# Reading a Binding Surface: A Minibinder on the Sulfur Carrier Protein CysO

## The surface being covered

The binder covers one continuous face of its target, the sulfur carrier protein CysO from Blastopirellula. The centre of that face is a strand surface with exposed phenylalanines and a methionine. Around it lie a short helical stretch with a serine, a histidine and an arginine, loops with both acidic and basic residues, and the flexible C-terminal tail. The binder is a helical minibinder of 94 residues.

Structures and outcomes here are computed, not measured: each verdict on binding rests on how a structure prediction model scored the interface. Whether any of these designs really binds is unknown.

Target sequence: MLAIEVTSHLRRLVTLPESIEVNAATVAAALDQLEQLAPRIDSYLRHEDGSLRQHVNLFLDEQFVRDRKTLSDSTDGVSRLFIMQALSGG

Starting binder sequence: DKEIVDYIKSYTKKEMRFLLRPARKNLTKEQWERIKNMSEEDLLEFLRLMAEGASNEELMEKFGLKSAREVELASVAVVVVYASILTGFPLNNQ

Predicted starting complex, target first:
Amino acid sequence: MLAIEVTSHLRRLVTLPESIEVNAATVAAALDQLEQLAPRIDSYLRHEDGSLRQHVNLFLDEQFVRDRKTLSDSTDGVSRLFIMQALSGG
Amino acid sequence: DKEIVDYIKSYTKKEMRFLLRPARKNLTKEQWERIKNMSEEDLLEFLRLMAEGASNEELMEKFGLKSAREVELASVAVVVVYASILTGFPLNNQ
């Protein structure tokens, strides 16, 4: 199981619990499950083509996500996906 | 810009502590020290350019970063360092 956690900035935009557990093999799959549980969150995270928006950072435990275009990074052996929006978009 | 300052100040201590680890782990000691030694004005300029939608290439050129990945790492470190200046959160010299 992978725990998804988001910064308080994002939790103020979309009502969601502090932590959400999902079962997903890649970051993309984890975000797809997050959207099902907290509708509208994904529009703050990804463009329509599925790539990460600028200033959105994802961490698999203490590692930065490497594939910002397709989010193909594996979640194998990972306990936490941490999501931050470094600055609010203009 | 007041909006940037307010946003950065609103990070919680827990969030700051969590972000500090990947920033320090994924940057070289030299890169980390370089960002820690940036003036408050230069840190704010980095954040202002981010908020205005500057490309990774533009940020690379202006701040001497060598890749888009370095920009991503640096942006988190800049957030953490600037937040430390604004709130007094210790960057842990251990």

In the starting model, the binder's helix 2 crosses the target's F59, F82 and R80, its helix 6 covers F64 and M84, and its helix 1 meets the tail at A86, L87 and S88. Each trial below changes the running best, which at first is the starting design.

## Helix 2 beside T7 and S8

Q: Binder residue E15 sits on helix 2, facing the target's T7 and S8. Would the binder bind better or worse after the substitution E15G?

A: Worse, apparently; the model predicts weaker binding, so the running best stays as it is. E15 rests against T7 and hydrogen-bonds to S8, both to its side chain and to its backbone. G15 has no steady contact with the target. The likely reason is that glycine has no side chain with which to replace those bonds.

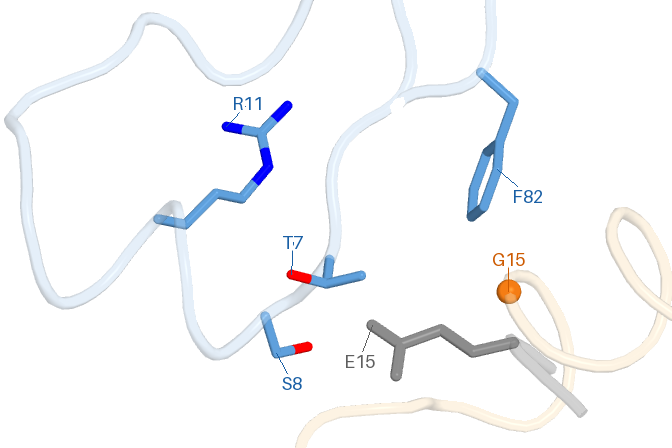
Close-up of E15G with target residues T7, S8, R11 and F82; the old side chain is gray, the new one orange and the target blue. Dashes in these pictures mark polar contacts in a single prediction; some don't hold up in repeat predictions, and the text doesn't count them.

Q: How does E15R, at the same position, look for binding?

A: Very poor; predicted binding deteriorates sharply, and the starting design remains the running best. The contacts of E15 with T7 and S8 are gone, and the model doesn't place the arginine with any confidence, so no new contact can be read from it. A plausible cause is the swap of a negative side chain for a positive one, which cannot bond to S8 as the glutamate does.

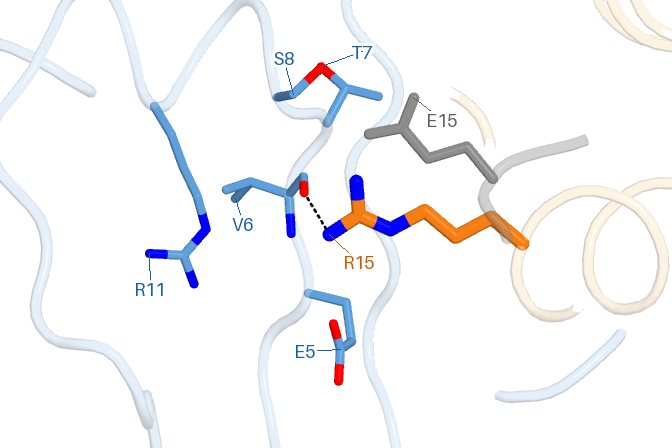
Close-up of E15R with target residues E5, V6, T7, S8 and R11.

## From helix 2 to helix 6, around F59 and F64

Q: Binder residue P22 lies further along helix 2, near the target's F59 and E62. What does P22A do to the strength of the complex?

A: It strengthens it, by prediction, and P22A becomes the running best. The contact at the site itself shrinks: P22 touches F59 and E62, while A22 touches only F59. Elsewhere, E15 gains a salt bridge with the target's R11, though Y7 and I8 lose some contacts. Since proline fits poorly within a helix and alanine fits well, a better-formed helix 2 may be the reason.

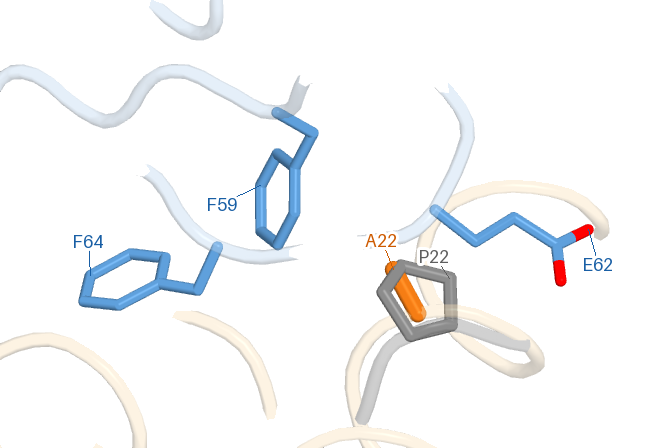
Close-up of P22A with target residues F59, E62 and F64.

Q: Three substitutions now arrive together: E15T on helix 2, and E72K and L73K on helix 6, near the target's R68 and F64. Would this variant hurt the binder's grip on the target?

A: Yes, it is predicted to weaken binding greatly, and the P22A design stays the running best. T15 keeps only a faint contact with F82, losing the bonds to S8 and the salt bridge with R11. E72 had a salt bridge with R68 and hydrogen bonds to H55; K72 instead brings a positive charge close to R68. K73 still rests on F64, as L73 did. Lost charge pairing probably matters, but the trial cannot divide the blame among the three.

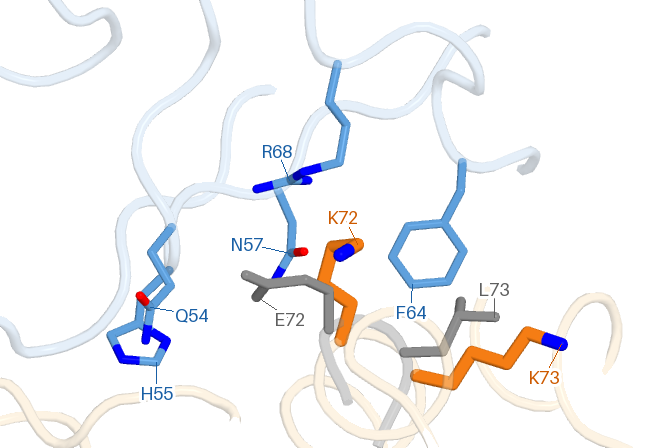
Close-up of E72K and L73K with target residues Q54, H55, N57, F64 and R68.

Q: Would the binder bind better or worse after L73K alone?

A: Better, according to the model, and L73K joins P22A in the running best. The lysine still lies against F64, just as the leucine did. Nearby, R69 gains a hydrogen bond to the backbone of V65, while N26 loses its bonds to Q63 and to the backbone of F64. These mixed changes don't settle the cause. One inference is that lysine's long carbon chain can cover F64 while its charged end stays in water.

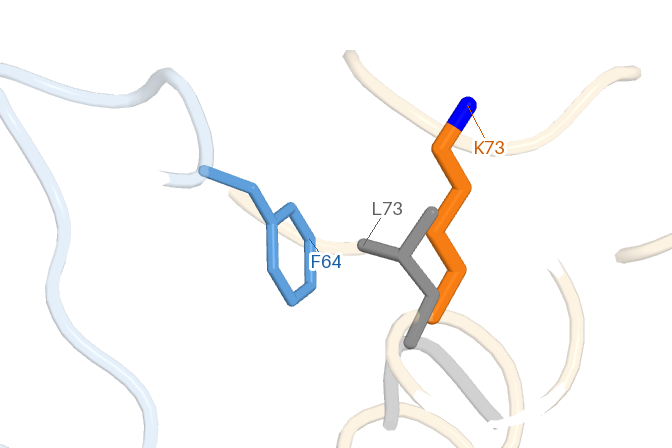
Close-up of L73K with target residue F64.

## The loop by Q54 and H55

Q: Binder residue N56 is on helix 5, by the target's Q54 and H55. How does N56D look for binding?

A: Unremarkable, with predicted binding about the same, so the substitution is not carried forward. N56 makes only slight contact with Q54 and H55, whereas D56 forms a hydrogen bond to Q54. That extra bond brings no visible gain, perhaps because a polar bond at a watery edge replaces one that water would supply anyway.

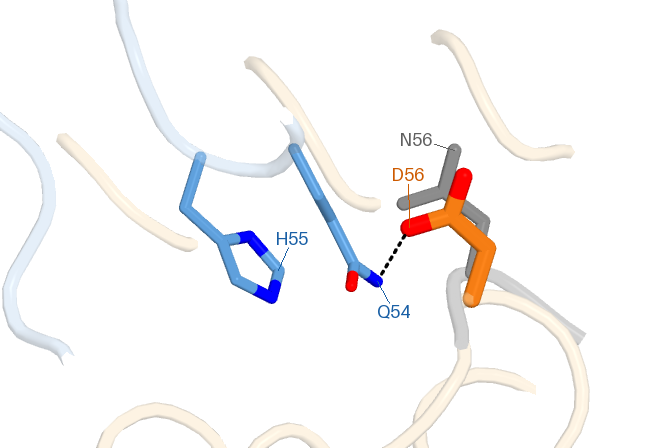
Close-up of N56D with target residues Q54 and H55.

Q: Just before it, in a loop, is binder residue A54. What does A54S do to the strength of the complex?

A: Nothing notable is predicted, and the running best is unchanged. Residue 54 holds Q54 and H55 through hydrogen bonds from its own backbone, and these persist in the serine version. Because the side chain isn't what makes the contact, a small replacement would be expected to matter little.

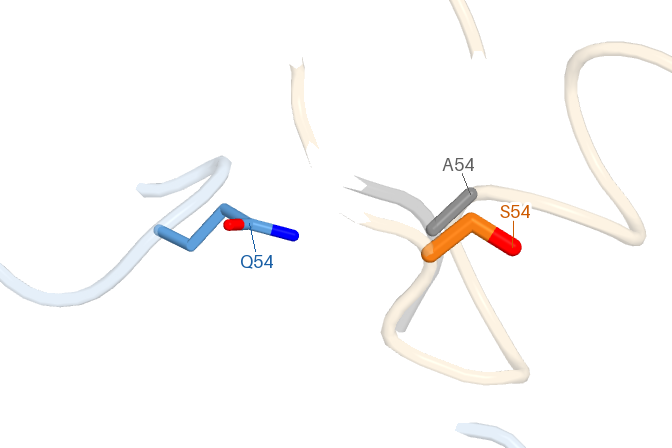
Close-up of A54S with target residue Q54.

## The middle of the face, from M84 to F82

Q: Binder residue V79 is on helix 6, over the target's M84. Would the V79A variant hurt the binder's grip on the target?

A: Yes, it is predicted to weaken binding, and V79 stays in the running best. The valine sits snugly against M84; the alanine only grazes it. Y7, S10 and Y11 also lose contacts with A86, H9 and T7. The simplest inference is size: alanine is too small to fill the space beside the methionine.

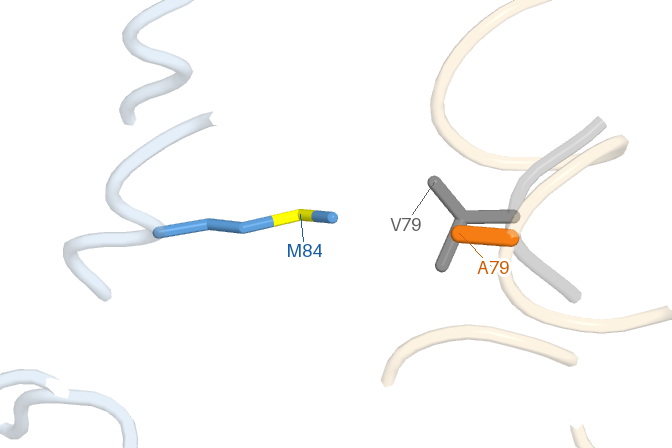
Close-up of V79A with target residue M84.

Q: Binder residue M50, on helix 4, lies near the target's H55. Would the binder bind better or worse after M50I?

A: Neither; the prediction is about the same, and M50 is kept. Both side chains rest against H55. Methionine and isoleucine are both greasy and similar in bulk, which probably explains why the exchange goes almost unnoticed.

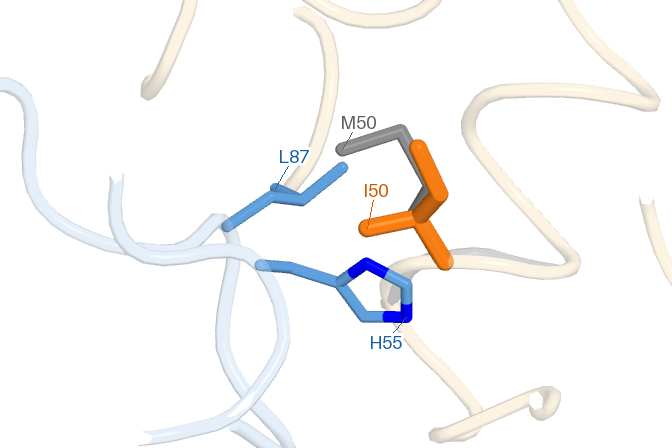
Close-up of M50I with target residues H55 and L87.

Q: Binder residue F18 is on helix 2, against the target's R80 and F82. How does F18L look for binding?

A: Poor; predicted binding deteriorates, and the running best keeps its phenylalanine. F18 touches F59, D61, E62, R80 and F82, while L18 reaches only R80 and F82. Leucine is smaller and lacks the flat aromatic ring, so it likely cannot span the same patch.

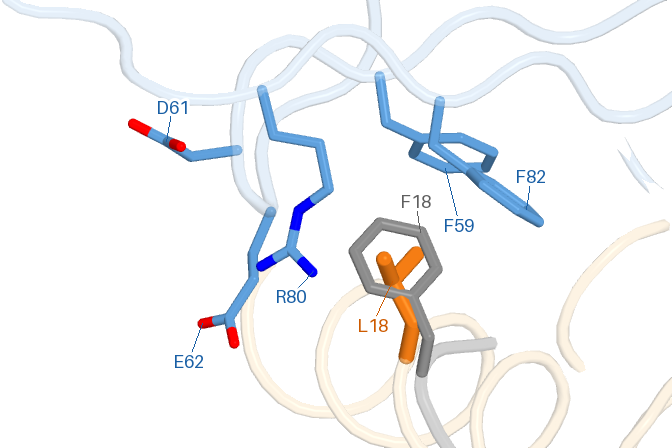
Close-up of F18L with target residues F59, D61, E62, R80 and F82.

## The C-terminal tail, A86 to S88

Q: Another set of three: Y7M on helix 1 by the tail, L19V on helix 2 by F59 and M84, and E52D on helix 4. What do they do to the strength of the complex?

A: Together they weaken it, by prediction, and none is carried forward. M7 loses Y7's hydrogen bond to the backbone of Q85 and its contact with L87, though it gains one with H9. V19 keeps M84 but lets go of F59 and F82, as might be expected of a shorter side chain. Residue 52 has no steady target contact either way. The separate costs of Y7M and L19V remain unknown.

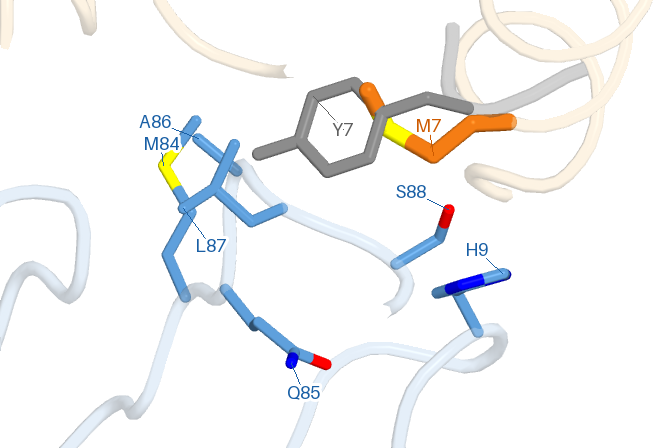
Close-up of Y7M with target residues H9, M84, Q85, A86, L87 and S88.

Q: Binder residue A51, on helix 4, faces the target's L87. Would the A51V variant hurt the binder's grip on the target?

A: No, binding is predicted to hold steady, and A51 stays in the running best. Alanine and valine both lie against L87. Small shifts nearby seem to offset each other: N56 gains a hydrogen bond to Q54, and the backbone of A54 loses one to H55.

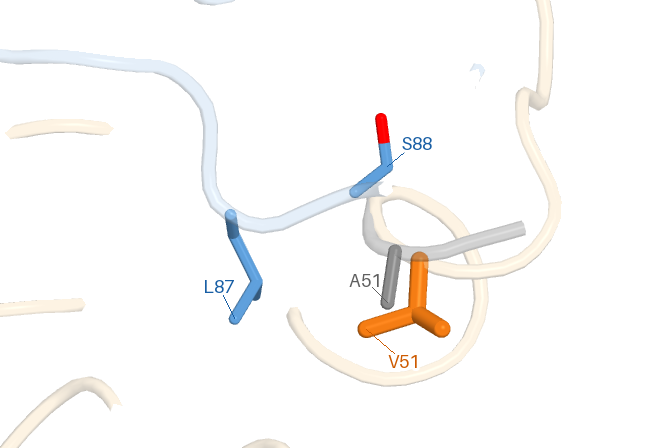
Close-up of A51V with target residues L87 and S88.

Q: Next come Y7H on helix 1, A51E on helix 4 and K62R on helix 5, all at once. Would the binder bind better or worse?

A: Better, the model predicts, and all three enter the running best. Y7 has one side-chain hydrogen bond, to the backbone of Q85; H7 has them to the backbones of Q85, A86 and S88, and also touches H9, A86, L87 and S88. E51 has only slight contact with L87 and G90, and residue 62 has none before or after. Histidine's small polar ring plausibly suits this tail, but the gain belongs to the set, not to Y7H alone.

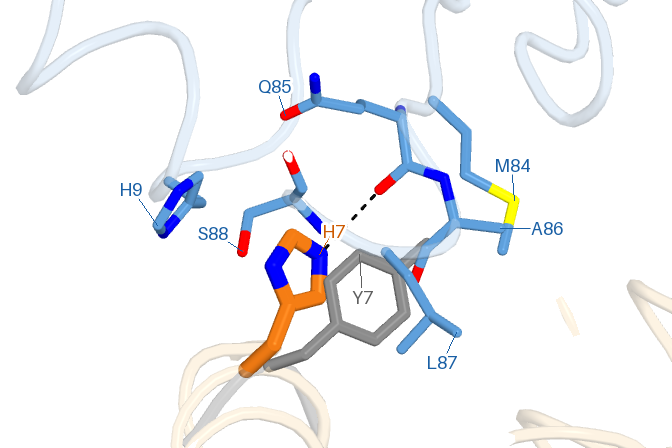
Close-up of Y7H with target residues H9, M84, Q85, A86, L87 and S88.

Q: How does H7D, at that same helix 1 position, look for binding?

A: Poor; predicted binding deteriorates, and H7 stays. D7 still bonds to S88, including its side chain, but the bonds to the backbones of Q85 and A86 disappear, along with the contact with A86. Aspartate is shorter and has no ring, which may be why it serves only part of the tail.

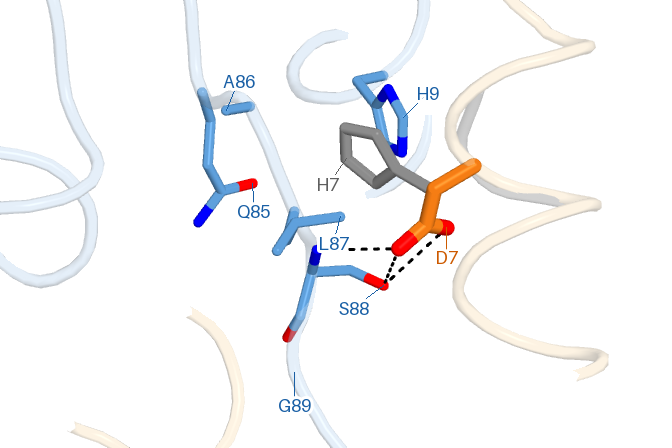
Close-up of H7D with target residues H9, Q85, A86, L87, S88 and G89.

Q: What does H7L do to the strength of the complex?

A: It weakens it, by prediction, so the running best again keeps H7. L7 still lies against H9, A86 and L87, but all of the histidine's hydrogen bonds to the tail are lost. E51 picks up bonds to S88, without rescuing the prediction. A leucine side chain cannot hydrogen-bond, and that is the likely cost.

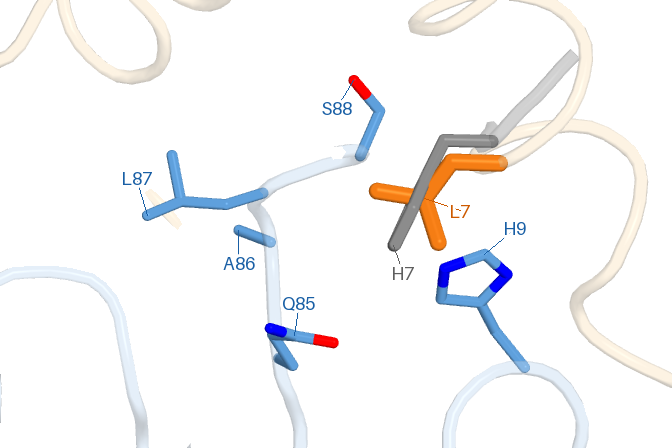
Close-up of H7L with target residues H9, Q85, A86, L87 and S88.

## Helix 2 once more, from S8 to F82

Q: At the helix 2 position facing T7 and S8, would the E15L variant hurt the binder's grip on the target?

A: Yes, it is predicted to weaken binding greatly, and E15 remains in the running best. L15 still touches T7 and F82, but the hydrogen bond to the backbone of S8 and the salt bridge with R11 vanish. H7 also loses its contacts with S88. The inference is that greasy contact alone cannot stand in for glutamate's charge and polarity.

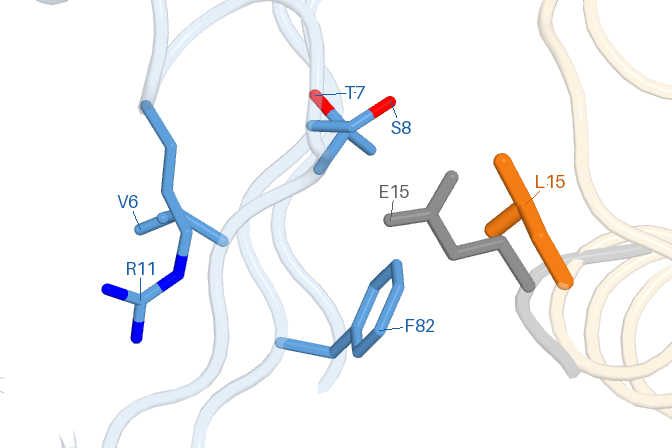
Close-up of E15L with target residues V6, T7, S8, R11 and F82.

Q: F18L returns, now in the design carrying H7, E51 and R62. Would the binder bind better or worse?

A: Worse, apparently, so the model again favors F18. As before, the leucine keeps R80 and F82 but loses F59, D61 and E62. K25 also loses its contact with E62. The repeat suggests that the need for a large aromatic side chain doesn't depend on the changes made in between.

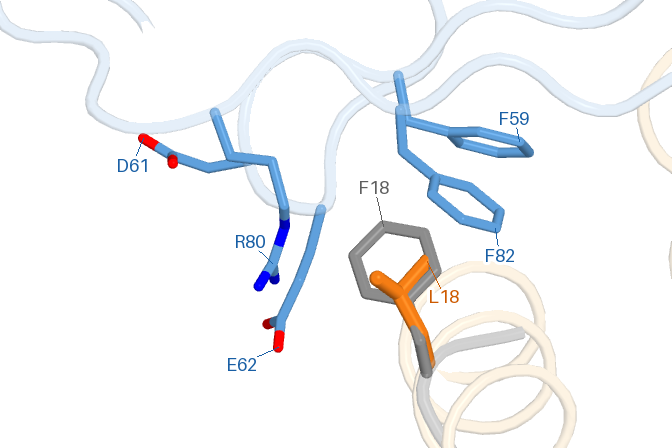
Close-up of F18L with target residues F59, D61, E62, R80 and F82.

## The assembled interface

The overall best design carries P22A, L73K, Y7H, A51E and K62R, and is predicted to bind far better than the starting design.

Final binder sequence: DKEIVDHIKSYTKKEMRFLLRAARKNLTKEQWERIKNMSEEDLLEFLRLMEEGASNEELMERFGLKSAREVEKASVAVVVVYASILTGFPLNNQ

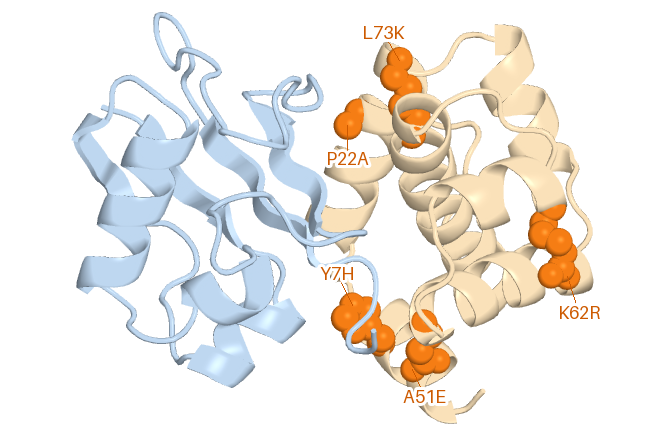
The whole final complex, with the target pale blue, the binder pale orange and the side chains that differ from the start shown as orange spheres.

## What this target wants from a binder

The predictions favor a binder that treats this face as several distinct surfaces. Beside S8 and R11, position 15 calls for glutamate: glycine, arginine and leucine all fare worse there, and threonine does so as part of a set. Over F59, R80 and F82, position 18 wants phenylalanine, not the smaller leucine. Over M84, position 79 wants valine's bulk, not alanine.

At the C-terminal tail, position 7 favors a side chain that both touches the tail and hydrogen-bonds to its backbone. Histidine is predicted to beat aspartate and leucine there; its edge over tyrosine is less certain, because that exchange came with two others.

On helix 2, alanine is preferred to proline at position 22. On helix 6, lysine is preferred to leucine over F64 at position 73. Keeping an acid at position 72, opposite R68, looks sensible, but its reversal was tried only in company.

Positions 50, 54 and 56 tolerate the modest changes tried, as does position 51 with valine. What to avoid, then, is losing the negative charge near R11, trimming the side chains over the phenylalanines and M84, and meeting the tail with grease alone.